A three-helix minibinder against 7,8-dihydroneopterin aldolase

The starting design is a 67-residue minibinder that rests two of its helices against a largely helical face of 7,8-dihydroneopterin aldolase from Alphaproteobacteria. Every structure and binding outcome described here comes from computation, and none from experiment.

Target sequence: MAPKARSSRAAPQNLRRVFIRDLTLEAQIGIYPKERKRPQRVIVSIDMMVKEDRRPHGDEIAGVVSYEEAVHVAEAIASSGHINLVETLAERVAEACLKDRRVVSVRVRVEKPDIFRQAAGVGVEIERKRPGAARPERR

Starting binder sequence: GSEDVKEFIKELNENREKYSYLRMIAELIRALGKNGFSPEQIDRIIDEFARAYDSGGKFSELYPLVQ

Computed backbone of the complex, before any changes:
Amino acid sequence: MAPKARSSRAAPQNLRRVFIRDLTLEAQIGIYPKERKRPQRVIVSIDMMVKEDRRPHGDEIAGVVSYEEAVHVAEAIASSGHINLVETLAERVAEACLKDRRVVSVRVRVEKPDIFRQAAGVGVEIERKRPGAARPERR
Amino acid sequence: GSEDVKEFIKELNENREKYSYLRMIAELIRALGKNGFSPEQIDRIIDEFARAYDSGGKFSELYPLVQ
């Protein structure tokens, strides 16, 4: 008889904020003909809320969500073909990060820094939550 | 082409402990982009990759999608 030693039904919801600020990438992005000819600078910021296991088993890279991996995700998406809108780039980055079930929510900002001389940048920022985690409040 | 992507998926499967989950996703996106897959195809393949990973299943289930 080997009883289950752990009752893990209600694992603790310890959250960690994992972030990248102002990652500069080059992307083919925009709807204008000259934007299709050359990559342009975009600045991407990613902020993930990540749940952690109650009993981590060690210092293993396969077991953690890290900012380095979010950099790789953003780089891969920015280089994977032409993108029309900064919103689309932001959505794709957010969706890829949320493929990891431990990521509860993600905020992604994408800026074009070279559009107006008077502005440090223009762009969008979105926030997305894991489906089911964003259930509507009735009360 | 598709043969290059299949070889990459095989490498991921043989080296699961070497990569974090998000890193596998990033590298798969990169490989698919290099091999001319559309964003819609990439999204679909990544969804199936995530399902296989979560279930502990074989990544060879992706091969029909990358033909």

The binder's second helix lays Leu22, Ala26 and Ile29 along the target, with Leu22 against target Glu69, Cys97 and Asp100, Ala26 against His72 and Val73, and Ile29 against Ala76 and Ile77. Binder Tyr21, Ile25 and Ile46 gather around target Lys99, and Ser20 hydrogen bonds to target Glu69. From the third helix, Asp47 and Asp54 form salt bridges with target Lys99 and Arg101. Each candidate carries mutations in the binder and is compared with the parent, the best design up to that point.

The Gly33Ala mutant looks like a wash in predicted binding. Gly33, on the second helix, only grazes target Ser80, whereas the alanine methyl group packs against it. Elsewhere, binder Arg30 gains a salt bridge to target Glu75 and Ser20 loses its packing on target Glu69. These small changes apparently add up to little, and the parent stays.

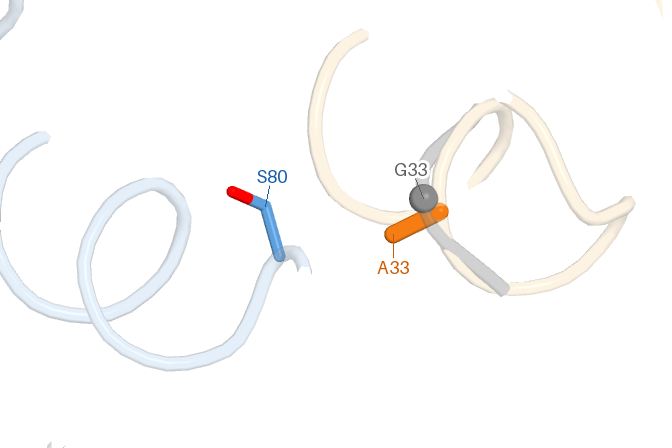
Gly33Ala beside target Ser80, with the old side chain gray, the new one orange and target residues blue. In every panel, a dashed line is a polar contact in that particular model; the discussion ignores those that don't recur across predictions.

The predicted consequence of Ile29Leu is greatly weakened binding. Ile29 packs on target Ala76 and Ile77, and with leucine the binder has no reliable placement at all. The two side chains are equal in size but branch at different carbons, so this patch probably selects for shape as well as hydrophobicity. The mutation is dropped.

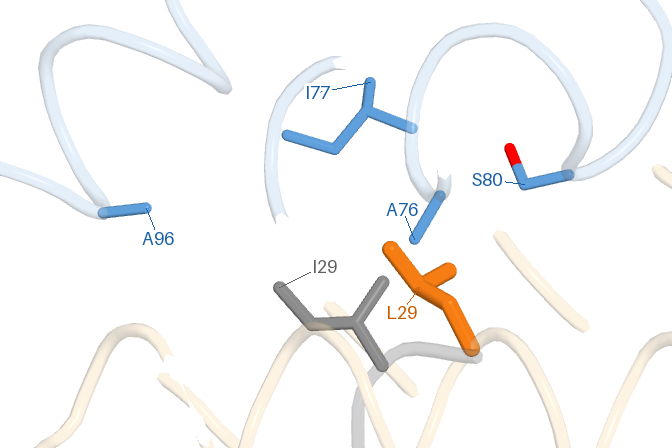
Ile29Leu with target Ala76, Ile77, Ser80 and Ala96.

If Arg23Glu/Ile46Thr/Asp47Ala is engineered into the binder, the target is expected to find it a far looser partner. No dependable pose emerges. Arg23 lies against target Glu69 and His72, where glutamate would put like charges together, while the other two mutations shrink the hydrophobic contact with target Lys99 and remove the salt bridge to it. Any of these could contribute, and none is kept.

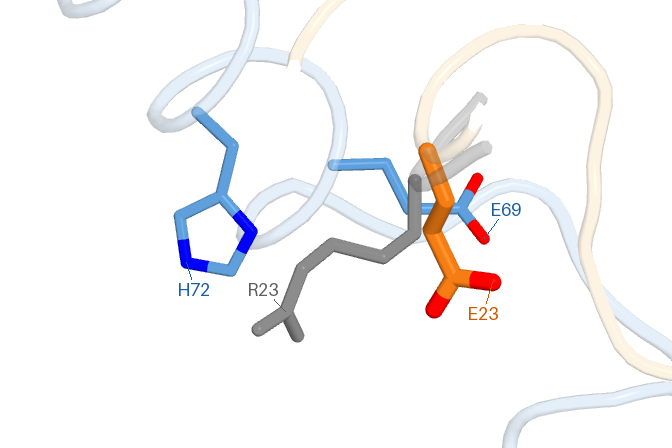
Arg23Glu with target Glu69 and His72.

Under Ala26Leu, the computed affinity moves sharply downward. Ala26 sits directly against target His72 and Val73, and the mutant cannot be placed with confidence. Where two helices approach closely, a side chain as long as leucine probably holds them apart. Alanine stays.

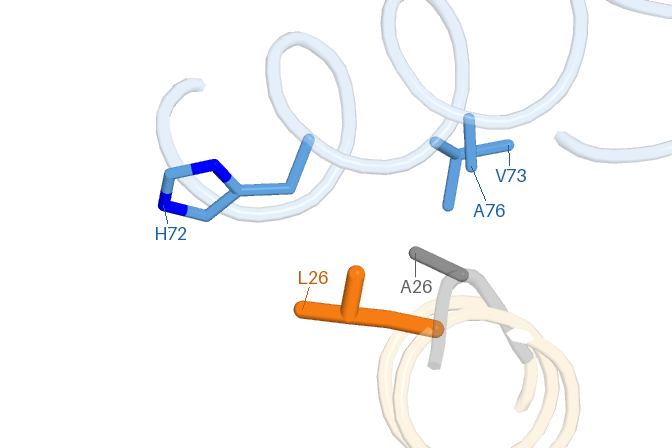
Ala26Leu with target His72, Val73 and Ala76.

As a variant of the parent, Leu22Val/Ile46Glu is predicted to be a much weaker binder, with no settled pose. Valine may be too short to reach target Glu69, Cys97 and Asp100 as Leu22 does. Glutamate at 46 could in principle pair with target Lys99, but gives up isoleucine's hydrophobic packing on it. The two effects cannot be separated, and the pair is discarded.

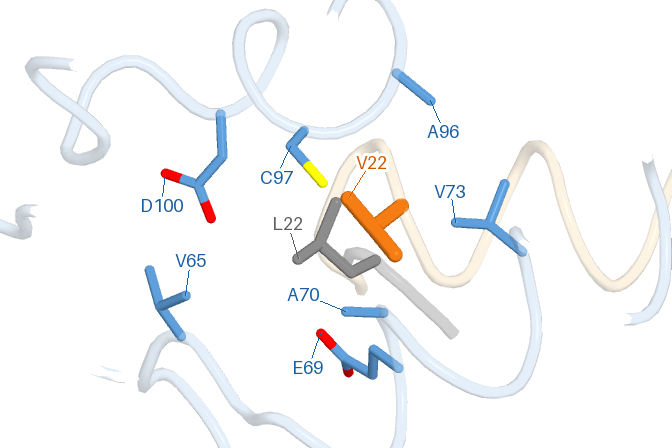
Leu22Val with nearby target residues including Glu69, Val73, Cys97 and Asp100.

In terms of binding the target, Glu17Ser/Ile29Leu makes the modelled binder far inferior to the parent, again without a reliable pose. Glu17, on the first helix, has no lasting contact with the target. Ile29Leu alone has the same effect, so the disturbed packing on target Ala76 and Ile77 is the likely cause.

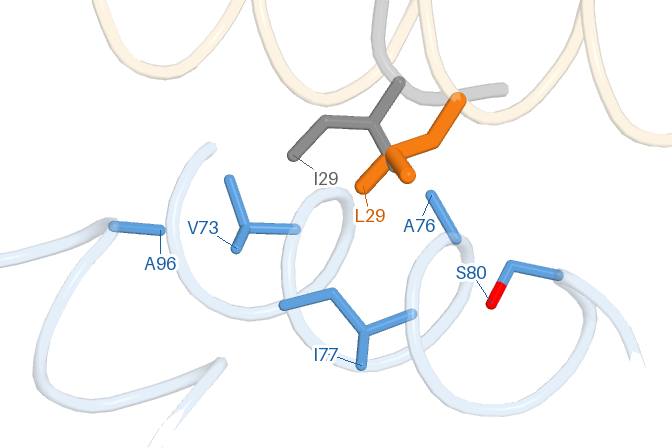
Ile29Leu with target Val73, Ala76, Ile77, Ser80 and Ala96.

The Leu22Asn/Ile29Leu mutant looks like a long step backward in predicted binding, and its placement is uncertain. Asparagine puts a polar amide where leucine packs against target Cys97 and its neighbors, which could be costly. Because Ile29Leu suffices to lose the pose, however, this candidate says little about position 22.

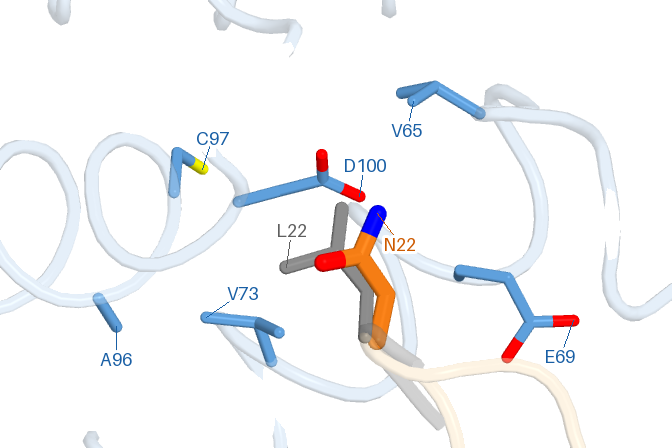
Leu22Asn, laid onto the earlier design's pose, with target residues including Glu69, Val73, Cys97 and Asp100.

The computed consequence of Ile29Leu/Pro39Lys is severely weakened binding, with no trustworthy pose. Pro39, on the third helix, packs on target Arg92, and lysine would bring a second positive charge there. Any such effect is masked by Ile29Leu, and the starting design remains the parent.

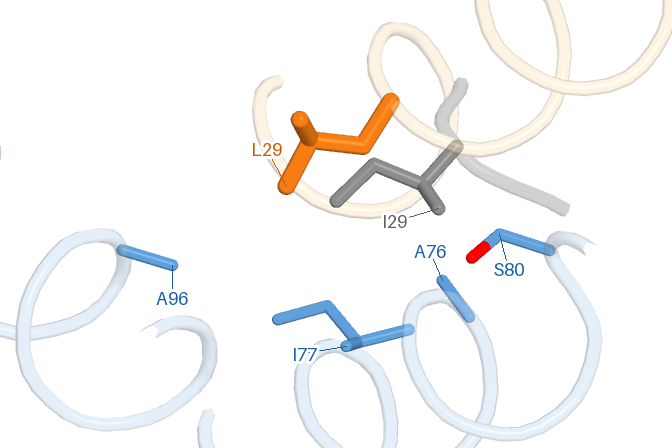
Ile29Leu amid target Ala76, Ile77, Ser80 and Ala96.

If Tyr21Ile is engineered into the binder, the target is predicted to find it a much tighter partner. Tyr21, early in the second helix, packs on target Lys99 and Asp100 and hydrogen bonds to the backbone of Lys99. Isoleucine keeps both packing contacts but loses the hydrogen bond, and binder Ser20 stops packing on target Glu69. The contacts alone do not explain the gain, though a compact aliphatic group may seat more easily than the aromatic ring. This candidate becomes the parent.

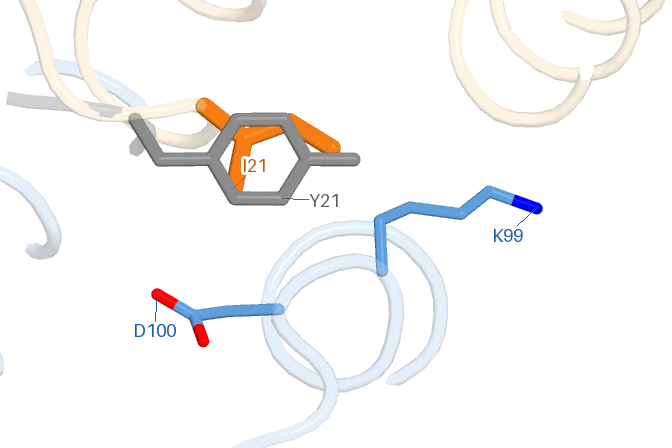
Tyr21Ile with target Lys99 and Asp100.

Under Ile21Ala/Pro39Gln/Glu40Lys, the predicted affinity moves downward. Alanine at 21 still touches target Asp100 but no longer reaches Lys99. Gln39 packs on target Arg92, which proline only brushes in this parent, and Lys40 gives up glutamate's faint contact with the same arginine. Lost packing at 21 is a plausible cause, although it is not isolated. The parent is retained.

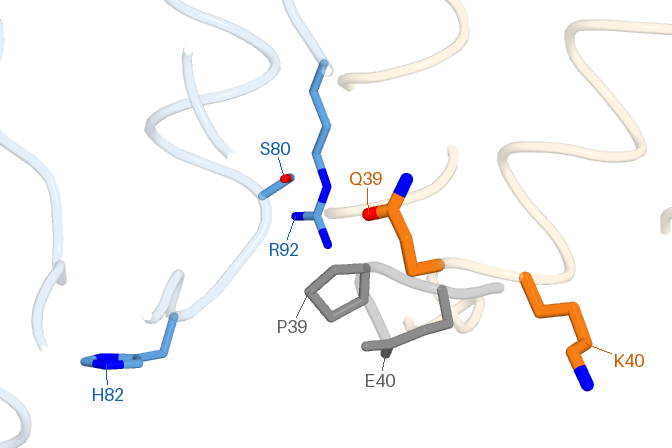
Pro39Gln and Glu40Lys with target Ser80, His82 and Arg92.

As a variant of the parent, Asp47Asn is computed to be about an equally effective binder. The salt bridge to target Lys99 becomes a hydrogen bond, while binder Pro39 gains packing on target Ile83 and Asp43 loses a salt bridge to target Arg92. A neutral acceptor seems to serve the lysine about as well as a charged one. With no gain, aspartate stays.

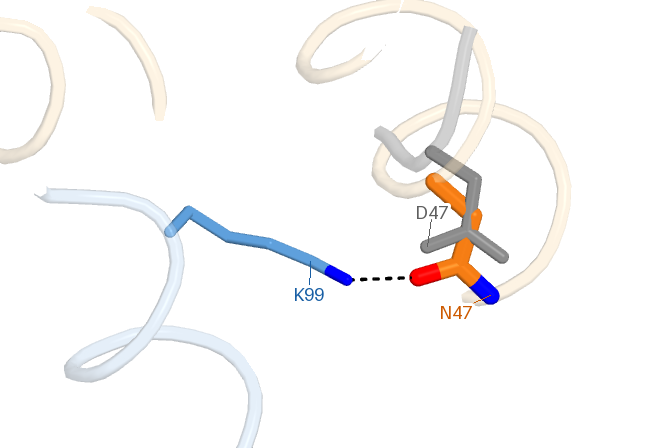
Asp47Asn with target Lys99.

In terms of predicted binding, Ile25Val/Ala26Val/Ile42Gln leaves the binder on par with the parent. Val25 still packs on target Lys99, and Val26 on target His72 and Val73, so position 26 can take a short branched side chain, at least in this company. Where Ile42 scarcely meets target Ser80, glutamine hydrogen bonds to its side chain and backbone and to target Arg92. Binder Leu22, however, loses the contact with target Val73 that it has in this parent. Gains and losses may cancel, and the set is not adopted.

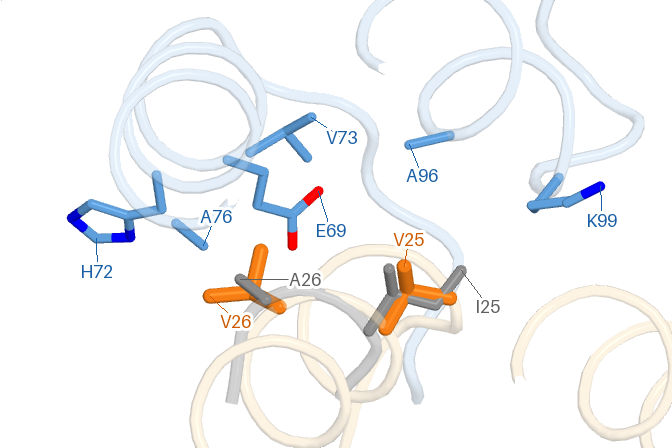
Ala26Val and Ile25Val with target residues including His72, Val73, Ala76 and Lys99.

The Glu7Ala mutant looks no different in modelled binding. Neither glutamate nor alanine at this first-helix position holds a contact with the target, which is consistent with the result. The parent is unchanged.

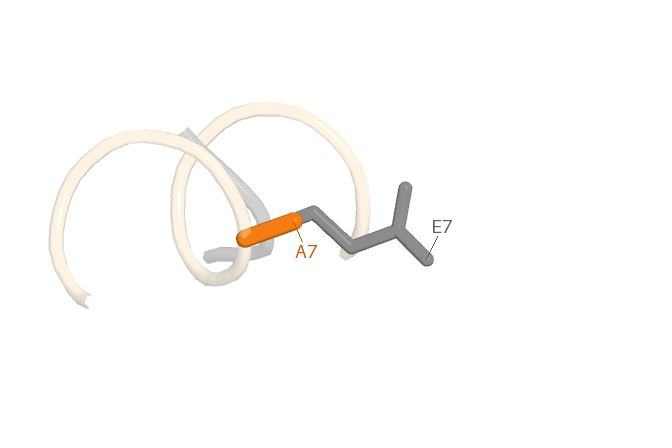
Glu7Ala, with no target residue near enough to be drawn.

The expected consequence of Leu22Arg/Ala50Glu is greatly weakened binding, and no credible pose remains. Leu22 nestles against target Val73, Cys97 and Asp100, and Ala50 against target Lys99. Each new charge has an opposite charge nearby, but fitting long, strongly hydrated side chains into close packing may cost more than pairing returns. Neither is tested alone, and both are dropped.

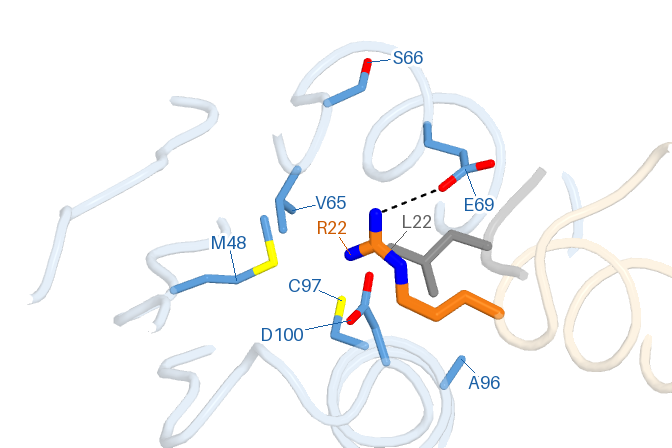
Leu22Arg with target residues including Val65, Glu69, Cys97 and Asp100.

If Arg30Ala/Gly33Ala/Pro39Asn is engineered into the binder, the target is predicted to find it a tighter partner. Position 30 only skims target Ala76 before and after, and Ala33 packs on target Ser80. The conspicuous change is at 39, where proline's glancing contacts give way to hydrogen bonds with target Ser80, Arg92 and the backbone of His82, along with packing on Arg92. An amide both donates and accepts hydrogen bonds, which suits this polar edge. Gly33Ala was neutral in the starting design, making Asn39 an attractive explanation, but an unproven one. All three mutations pass into the new parent.

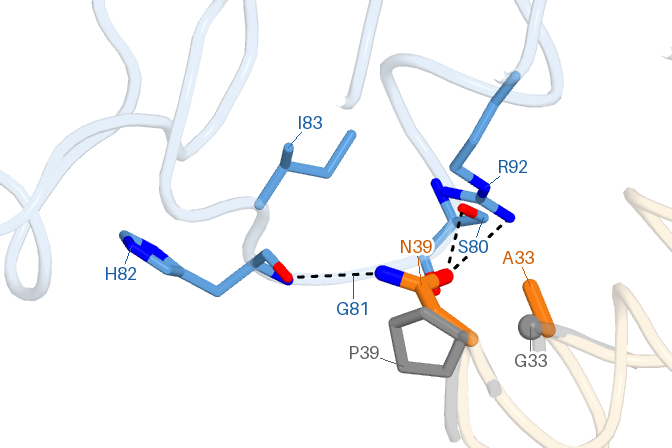
Pro39Asn and Gly33Ala with target Ser80, Gly81, His82, Ile83 and Arg92.

Under Tyr19Met/Asp47Asn, the computed affinity hardly moves. Position 19, in a binder loop, makes no sustained target contact with either side chain. Asn47 once more trades the salt bridge to target Lys99 for a hydrogen bond, supporting the view that the charge is dispensable. Neither mutation is carried forward.

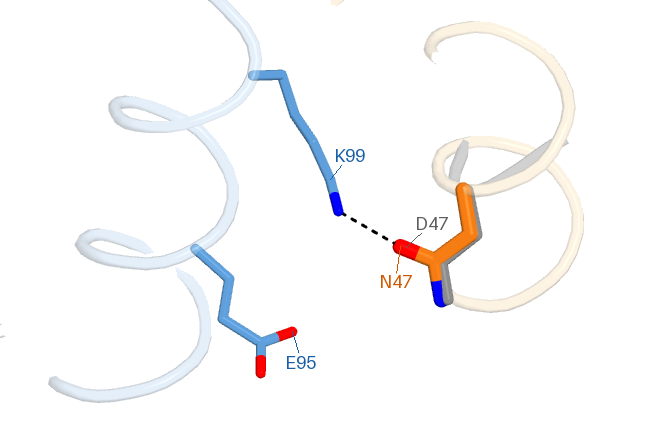
Asp47Asn with target Glu95 and Lys99.

As a variant of the parent, Arg23Tyr/Ala26Phe/Asn39Phe is predicted to be a far weaker binder, with no convincing placement. Tyrosine replaces the arginine beside target Glu69, phenylalanine at 26 probably crowds target His72 and Val73, and phenylalanine at 39 cannot make asparagine's side-chain hydrogen bonds. The blame cannot be apportioned, and the parent stands.

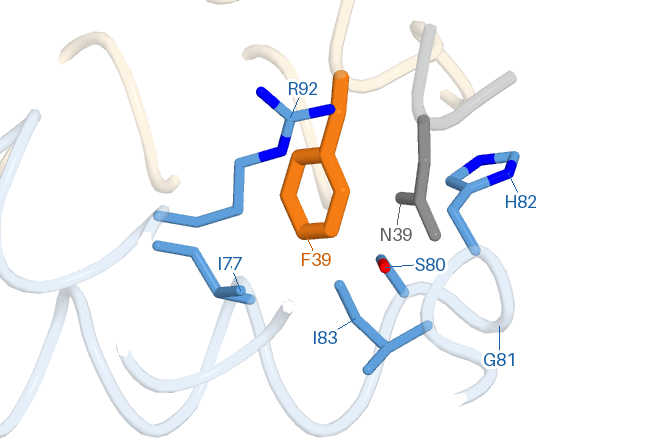
Asn39Phe with target residues including Ser80, His82, Ile83 and Arg92.

In terms of binding the target, Phe8Lys/Glu40Lys makes the binder superior to the parent in the prediction. Neither position 8, on the first helix, nor position 40, on the third, keeps a contact with the target before or after, so the contacts offer no explanation. An indirect effect on the binder's fold or overall charge is possible. Glu40Lys also appeared in a candidate that fared worse, and cannot be credited alone. Both mutations are kept.

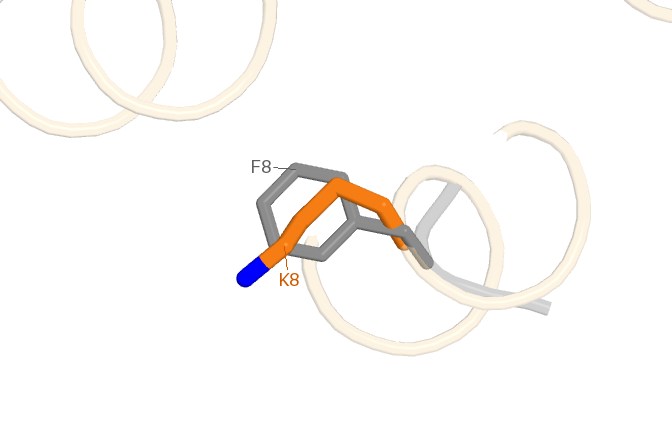
Phe8Lys, with no target residue close enough to be shown.

The best design overall carries Phe8Lys/Tyr21Ile/Arg30Ala/Gly33Ala/Pro39Asn/Glu40Lys. It has a confidently modelled interface and is predicted to bind far better than the starting design.

Final binder sequence: GSEDVKEKIKELNENREKYSILRMIAELIAALAKNGFSNKQIDRIIDEFARAYDSGGKFSELYPLVQ

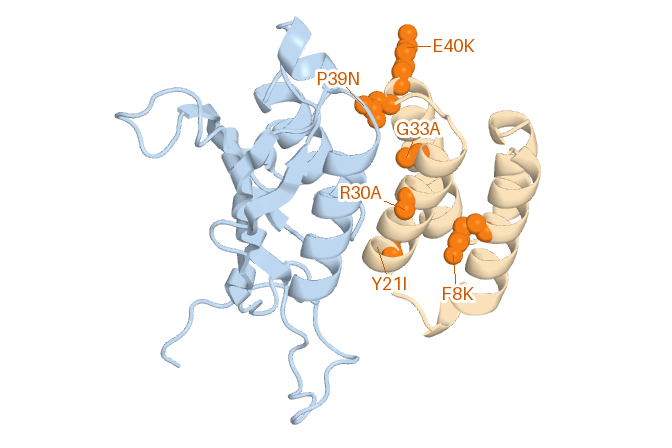
The whole final complex, with the target pale blue, the binder pale orange and the side chains that differ from the start as orange spheres.

For this target, the predictions favor a closely fitted aliphatic stripe on the binder's second helix. It consists of isoleucine at 21 against target Lys99 and Asp100, leucine at 22 against Val73, Cys97 and Asp100, isoleucine or valine at 25 against Lys99, a small residue at 26 against His72 and Val73, and isoleucine at 29 against Ala76 and Ile77. Polar partners surround this stripe. Binder Ser20 and Arg23 meet target Glu69, Asn39 bonds to target Ser80, His82 and Arg92, Asp43 pairs with target Arg92, and either aspartate or asparagine at 47 serves target Lys99. Binder Ala33, Ala50 and Asp54 add packing on target Ser80, Lys99 and Arg101, respectively.

The predictions argue most directly against leucine at 26 or 29 and against tyrosine in place of isoleucine at 21. With less certainty, because the mutations came in groups, they also disfavor alanine at 21, shorter or charged residues at 22, polar residues at 46, glutamate at 23 or 50, and aromatic rings at 23, 26 or 39.